Mutations in a minibinder designed against an Aeromicrobium iron chaperone

The target was an iron chaperone from Aeromicrobium, or possibly one domain of it.

Target sequence: MTERFETVDEYIASFPSEVQVILEEVRSTIKAAIPGSGETIRYQMPCATLGDRYLIHYAGWKKHVGLYPVPVAGADLEPEIAPLRSDTDTVKLMYDRPVPRELLARIVQFIAAKR

Starting binder sequence: HLTYEEAYERAYRLLEARKRGERISSEVIFEALYSFLDRVIEELKAGKAEEIREEVLEVFKLATPDEAEIGANIIKRNAPEQKELLEEIEKRYQ

A model of the two together, with the target as the first chain:
Amino acid sequence: MTERFETVDEYIASFPSEVQVILEEVRSTIKAAIPGSGETIRYQMPCATLGDRYLIHYAGWKKHVGLYPVPVAGADLEPEIAPLRSDTDTVKLMYDRPVPRELLARIVQFIAAKR
Amino acid sequence: HLTYEEAYERAYRLLEARKRGERISSEVIFEALYSFLDRVIEELKAGKAEEIREEVLEVFKLATPDEAEIGANIIKRNAPEQKELLEEIEKRYQ
């Protein structure tokens, strides 16, 4: 089965306009947090990259954006992530809440800093 | 390249282990889930919906709502005539 979307632009365009705004905010936050990062489609969802590394995926759902994977973080960051966690390494960003831009930036910077 | 039965067994075992508390990365789950769904679509297009129905539903009983939505979207796009199966999977995230 081939990927339905070839680009992140195509992926985001497939959503209602109010979700597109949220997805673009997530996209821009990740890009600003990791200078030199790229993006691709993987697992039929947007994926931020750094060189050949896959850093984090995100996808729009009915009521939230899912982030994958968000590894267990250290003592300073994990308490802020924990309220948003679902399952092992998923983070949910609910549409009825502002995108937590500073936390999201810290999450992706943590992931990028990991070896 | 996994057969349908191998992909089913792999996906089922991983999801069951996660439900029992094993820490399994979402990337491993996505790999297994998309591999399983590839085989599911092949079986559905071969007219084998009744043969695989129970196994598909078992997997999606263990899936998260997001994972069930992935499954429903793929089946809807590739085998939209499978309305009864879609309705059952959609219950997991509605």

All structures and binding outcomes described here were predicted by computation, and none came from an experiment.

Round 1. The binder mutation D38E was predicted to destabilize the complex relative to the starting design. Asp38, in helix 2, had rested against the target's N-terminal Met1, whereas the glutamate only grazed target Thr2. The charge was the same, so the extra methylene may have spoiled the fit at the target's terminus. The starting design remained the running best.

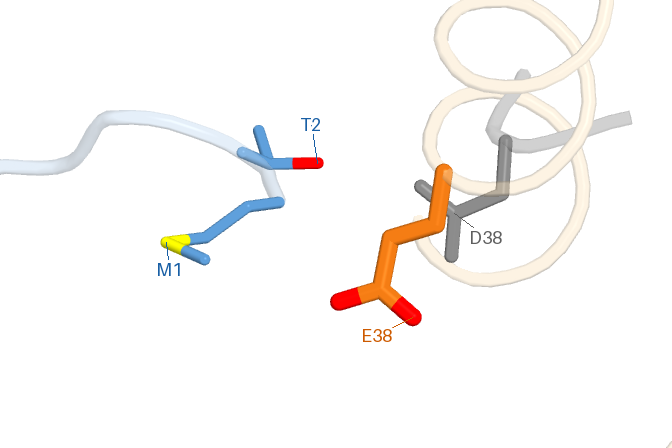
D38E near target Met1 and Thr2, with the old side chain in gray, the new one in orange and target residues in blue. Here and below, any dashes link polar atoms that lie close in one sampled model; the text counts only contacts that most of the models share.

Round 2. With L37Y, also in helix 2, predicted binding was weaker. Leu37 had made marginal contact with target Met1, and the tyrosine found no lasting partner. Elsewhere, binder Asp66 lost its hydrogen bonds to target Trp61 and Tyr68, which suggested that the change had disturbed the seating of the binder. The mutation was dropped.

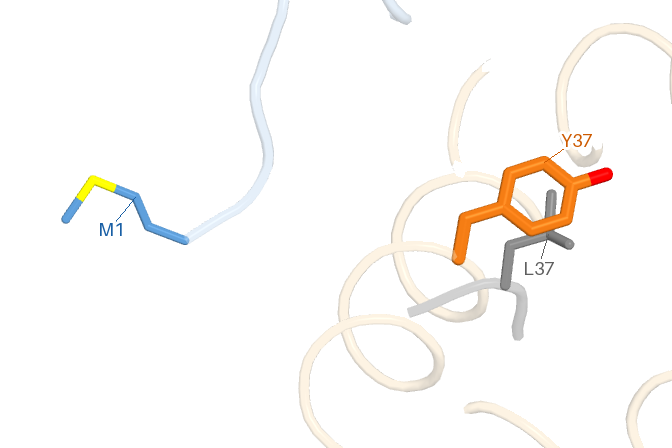
L37Y shown with target Met1.

Round 3. D66H ranked far lower than the running best. From helix 4, Asp66 had leaned on target Trp61 and formed hydrogen bonds with Trp61, His64 and Tyr68. With histidine in its place, no reliable binding arrangement was predicted, so new contacts could not be assigned. An imidazole ring may have been a poor fit among these aromatic side chains. Asp66 was retained.

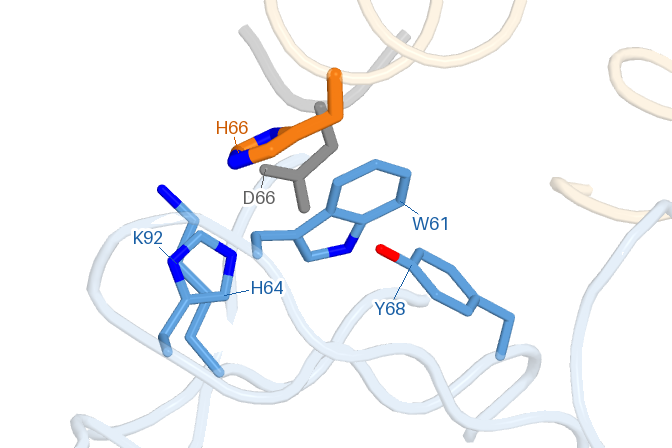
D66H shown with target Trp61, His64, Tyr68 and Lys92.

Round 4. E16R, in helix 1, was predicted to stabilize the complex. Neither the glutamate nor the arginine made persistent contact with the target, although binder Thr64 now lay against target Asp87. The charge reversal may have acted at long range or through the binder's own fold, but the contacts did not settle this. The E16R design became the running best.

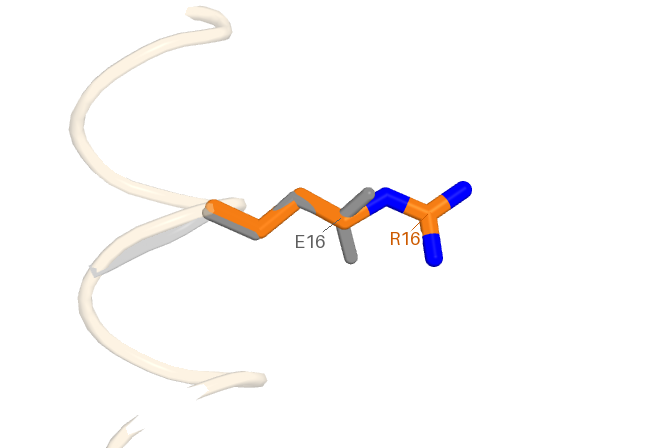
E16R, with no target residue near enough to be drawn.

Round 5. Predicted binding weakened when E43L was added to the running best. This helix 2 position did not engage the target with either side chain, and the contact between binder Thr64 and target Asp87 disappeared. The interface offered no direct explanation, and Glu43 was kept.

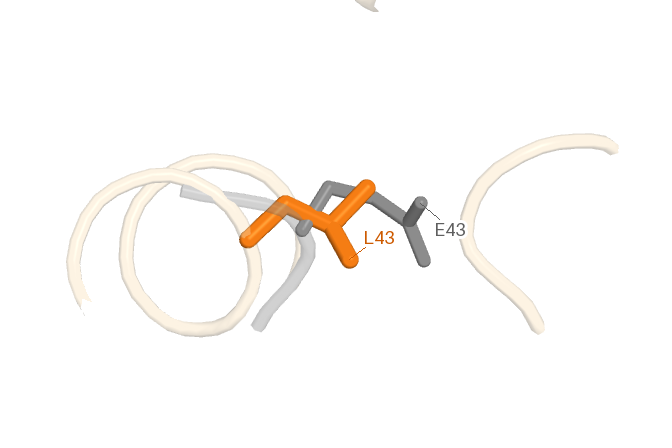
E43L, with no target residue within drawing range.

Round 6. D66S was predicted to destabilize the complex severely. The binder adopted a different pose, in which Ser66 formed hydrogen bonds with target Ser86 and Asp87, in place of the aspartate's contacts with Trp61, His64 and Tyr68. Serine was perhaps too small to hold helix 4 against Trp61, and its new polar partners did not compensate. The mutation was not kept.

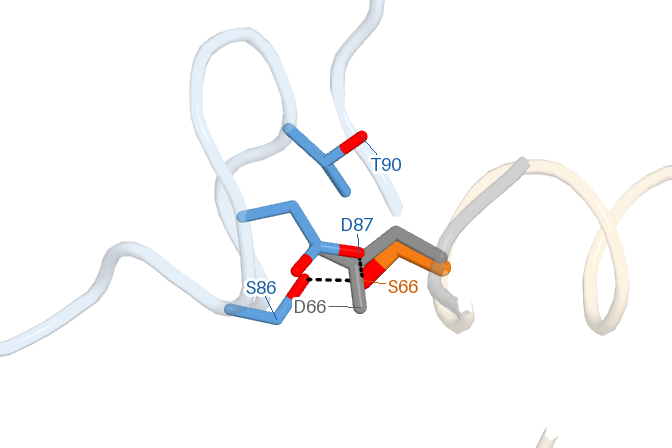
D66S with target Ser86, Asp87 and Thr90, the old binder being superimposed on the new pose.

Round 7. D66V left predicted binding essentially unchanged. Valine could not reproduce the aspartate's side-chain hydrogen bonds, but it stayed in contact with target Trp61. Elsewhere, the backbone of binder Ile24 gained a hydrogen bond to target Thr88, while binder Asp38 and Ile74 left Met1. The carboxylate therefore appeared replaceable, provided that a compact side chain still sat against the indole. The running best kept Asp66.

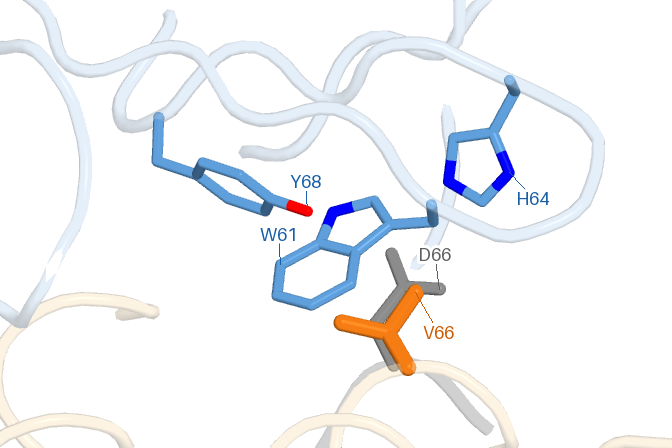
D66V shown with target Trp61, His64 and Tyr68.

Round 8. The design carrying E69I ranked higher than the running best. Both side chains at this helix 4 position lay against target Trp61, but a nonpolar isoleucine plausibly suited the indole better than a charged glutamate. Binder Arg23 and Ile24 also gained hydrogen bonds to target Thr88. The improvement came despite the loss of hydrogen bonds from binder Asp66 to target Tyr68 and from binder Gln94 to target Lys62. E16R+E69I became the running best.

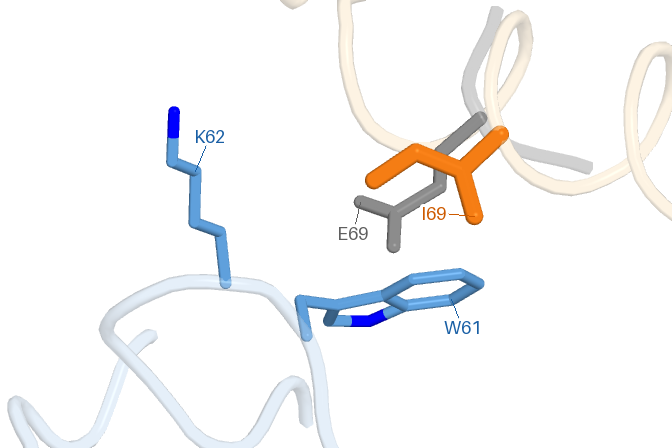
E69I shown with target Trp61 and Lys62.

Round 9. D38W made predicted binding much weaker. The tryptophan gave up the aspartate's contact with target Met1 and settled against nothing else. Further along helix 2, Tyr34 lost its hydrogen bond to the backbone of target Tyr43 and its contact with Gln44, and binder Glu31 no longer lay against Tyr43. The bulky ring may have displaced the helix, and it was discarded.

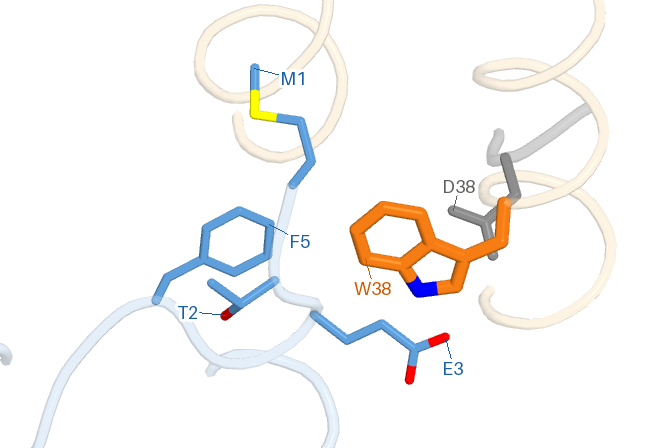
D38W shown with target Met1, Thr2, Glu3 and Phe5.

Round 10. A large destabilization was predicted for D66K. Like the aspartate, the lysine touched target Trp61 and formed a hydrogen bond with His64, but it also brought a positive charge close to target Lys92. Binder Ile69 lost contact with Trp61, and binder Glu27 with target His57 and Pro69. Charge repulsion and the longer side chain were likely contributors. Asp66 again stayed.

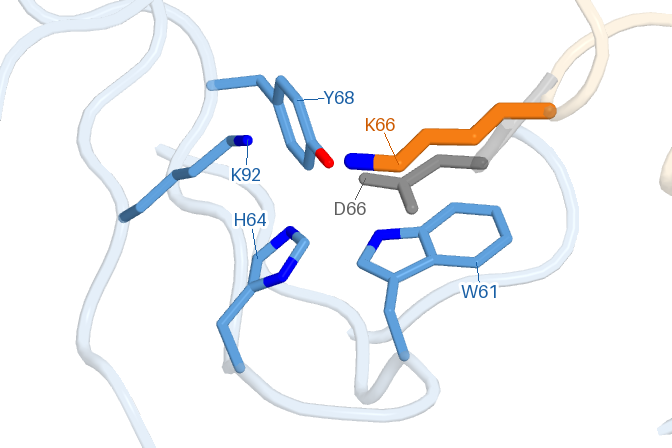
D66K shown with target Trp61, His64, Tyr68 and Lys92.

Round 11. R18E, in helix 1, ranked far lower than the running best. Neither residue had a lasting target partner, yet binder Asp38 and Ile74 lost their contacts with target Met1. An added negative charge in the vicinity of target Asp87 may have been unfavorable, although no direct contact demonstrated this. Arg18 was retained.

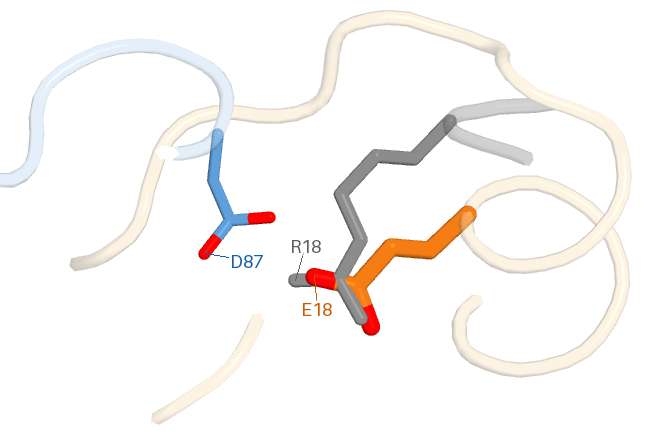
R18E shown with target Asp87.

Round 12. Predicted binding was much weaker with L37E. Whereas leucine had only brushed target Met1, glutamate formed a salt bridge with target Arg4, and the pose shifted. Binder Tyr34 moved onto Arg4, giving up Gln44 and its hydrogen bond to the Tyr43 backbone. The new ion pair apparently did not repay the contacts it displaced. Leu37, which had also outranked tyrosine, was kept.

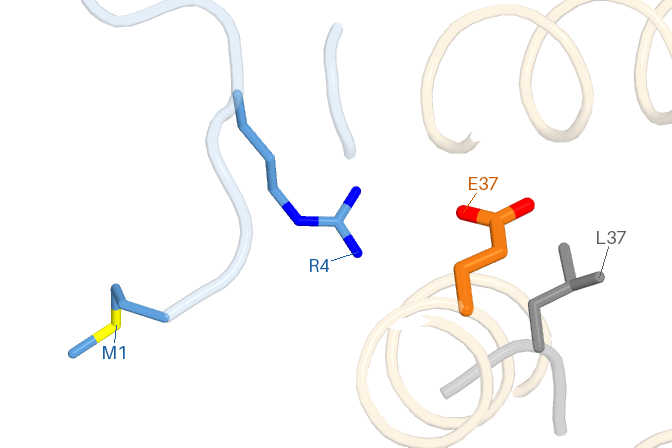
L37E shown with target Met1 and Arg4.

Round 13. R23F, in the loop preceding helix 2, was predicted to destabilize the complex. Arg23 had lain along target Thr88 and formed a hydrogen bond with its backbone. Phenylalanine touched Thr88 and Asp89 but had no side-chain donor, and the backbone hydrogen bond from binder Ile24 to Thr88 was also lost. This polar, acidic target loop seemed better matched by arginine, which stayed.

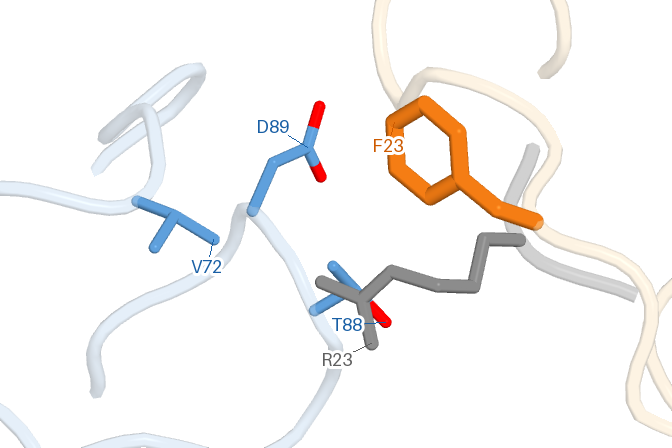
R23F shown with target Val72, Thr88 and Asp89.

Round 14. Y34Q caused a steep drop in rank. Tyr34, in helix 2, had covered target Tyr43 and Gln44 and formed a hydrogen bond with the Tyr43 backbone. In a shifted pose, glutamine instead lay against target Arg4, and binder Asp38 and Ile74 lost Met1. The aromatic ring probably helped to position the helix in a way that a flexible amide could not. The mutation was dropped.

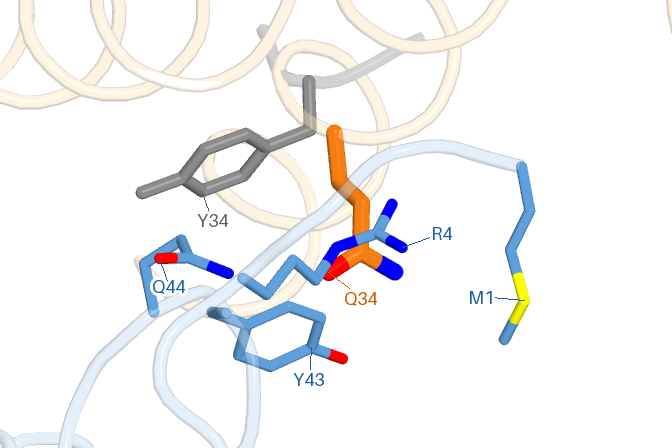
Y34Q shown with target Met1, Arg4, Tyr43 and Gln44.

Round 15. R23Y gave weaker predicted binding than the running best. The tyrosine contacted target Thr88 and Asp89 and formed a hydrogen bond with Asp89, but it did not replace the arginine's bond to the Thr88 backbone. Together with R23F, this suggested that arginine's reach or positive charge mattered more than hydrogen bonding in general. Arg23 was kept.

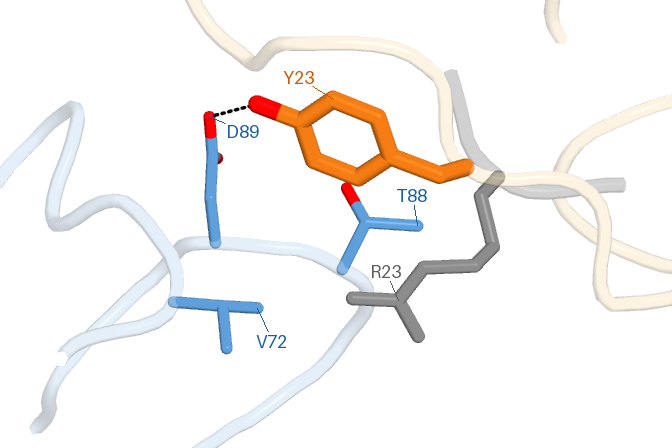
R23Y shown with target Val72, Thr88 and Asp89.

Round 16. I24F was predicted to destabilize the complex strongly. This loop residue bound target Thr88 through its backbone, and that hydrogen bond survived. However, neighboring Arg23 lost its bond to the Thr88 backbone, and binder Asp38 and Ile74 left target Met1. The larger ring may have altered the loop or the binder's internal packing. Ile24 was retained.

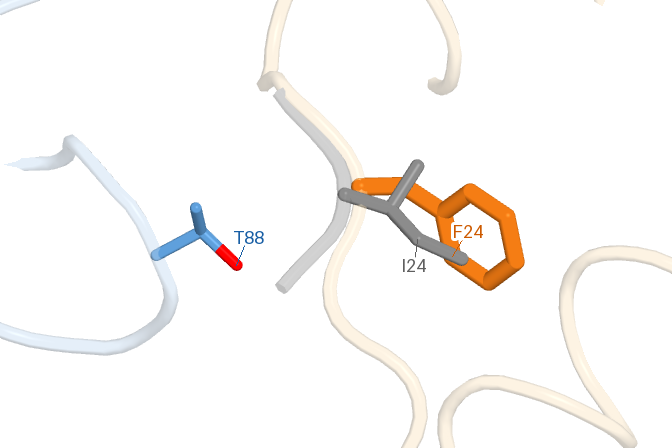
I24F shown with target Thr88.

Round 17. The D38N design ranked far lower. Asparagine preserved the contact with target Met1, but binder Tyr34 lost its hydrogen bond to the target Tyr43 backbone, and binder Glu27 lost target Pro69. Because the two side chains were nearly the same size, the missing charge was a plausible cause, although the local contacts did not show why. Asp38 stayed, having outranked a longer acid, a large ring and an amide.

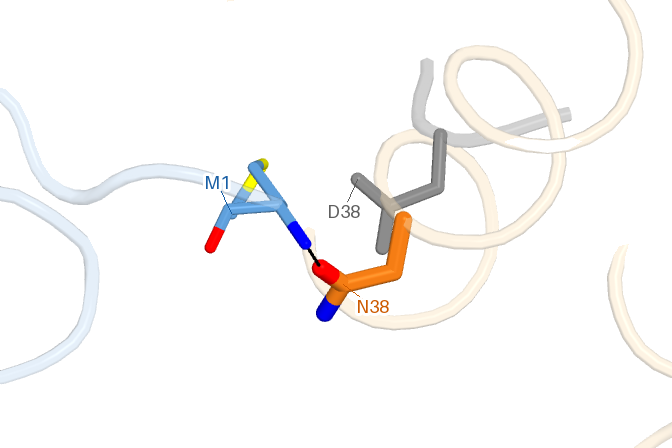
D38N shown with target Met1.

Round 18. With S25M, predicted binding became much weaker. Ser25, just before helix 2, had been in slight contact with target Asp89, and methionine did no more than skim Thr88 and Asp89. Binder Glu31 lost its hydrogen bond to target Tyr43, and contacts with target Pro69 and Met1 also disappeared. Serine commonly caps the start of a helix, so its removal may have unsettled helix 2. The mutation was discarded.

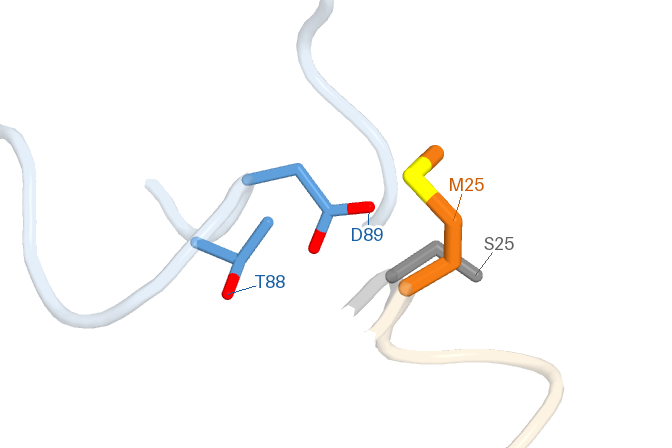
S25M shown with target Thr88 and Asp89.

Round 19. I70Y was predicted to stabilize the complex greatly. Ile70, in helix 4, had touched only target Trp61. The tyrosine reached across Trp61, Met45 and Tyr43 and formed a hydrogen bond with the Tyr43 backbone, while binder Tyr34 and Glu31 lost their hydrogen bonds to that residue. Binder Phe30 moved from Tyr43 to Trp61, binder Ile41 gained contact with target Met1, and binder Ser25 formed a hydrogen bond with target Asp89. The ring probably filled a hydrophobic patch more completely while its hydroxyl satisfied a backbone group at the edge. The mutation was kept.

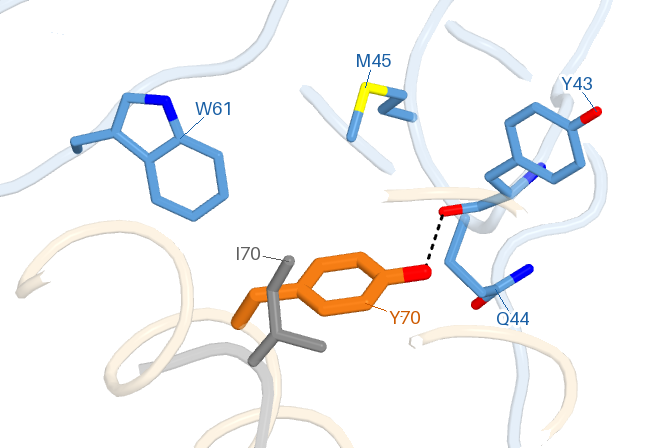
I70Y shown with target Tyr43, Gln44, Met45 and Trp61.

The best design overall was E16R+E69I+I70Y, which ranked far higher than the starting design and had a confidently predicted interface.

Final binder sequence: HLTYEEAYERAYRLLRARKRGERISSEVIFEALYSFLDRVIEELKAGKAEEIREEVLEVFKLATPDEAIYGANIIKRNAPEQKELLEEIEKRYQ

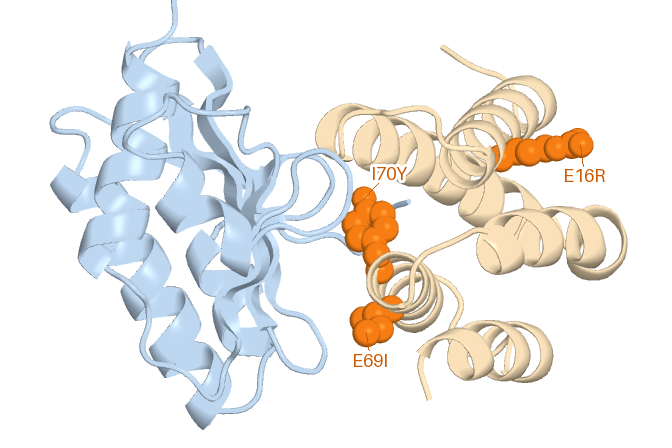
The final complex, with the target in pale blue, the binder in pale orange and the side chains differing from the start as orange spheres.

The predictions favored, above all, close coverage of the target surface formed by Tyr43, Met45, Trp61 and Tyr68. Binder Phe30, Tyr34, Ile69 and Tyr70 supplied it, with a nonpolar side chain preferred at position 69 and a ring bearing a hydroxyl at position 70. Binder position 66 called for a compact residue against Trp61. Aspartate and valine ranked alike there, whereas serine, histidine and lysine were strongly disfavored.

Around this core, the predictions favored polar partners for the target's Thr88 and Asp89 loop, provided by binder Arg23, the Ile24 backbone, Ser25 and Ser26. Binder Glu27 paired with target Arg42, although neither it nor Ser26 or Phe30 was varied. At the target's N terminus, Met1 was met by binder Tyr34, Asp38, Ile41, Ile74 and Asn78, with aspartate preferred at position 38 and leucine at position 37. Away from direct contact, arginine was favored over glutamate at binder positions 16 and 18, and glutamate over leucine at position 43, for reasons that remained uncertain.

The predictions argued against aromatic rings at binder positions 23, 24, 37 and 38, methionine at position 25, and replacement of the Tyr34 ring with an amide. They also disfavored a positive charge beside target Lys92 and a salt bridge to target Arg4 gained at the expense of the contacts with Tyr43 and Gln44.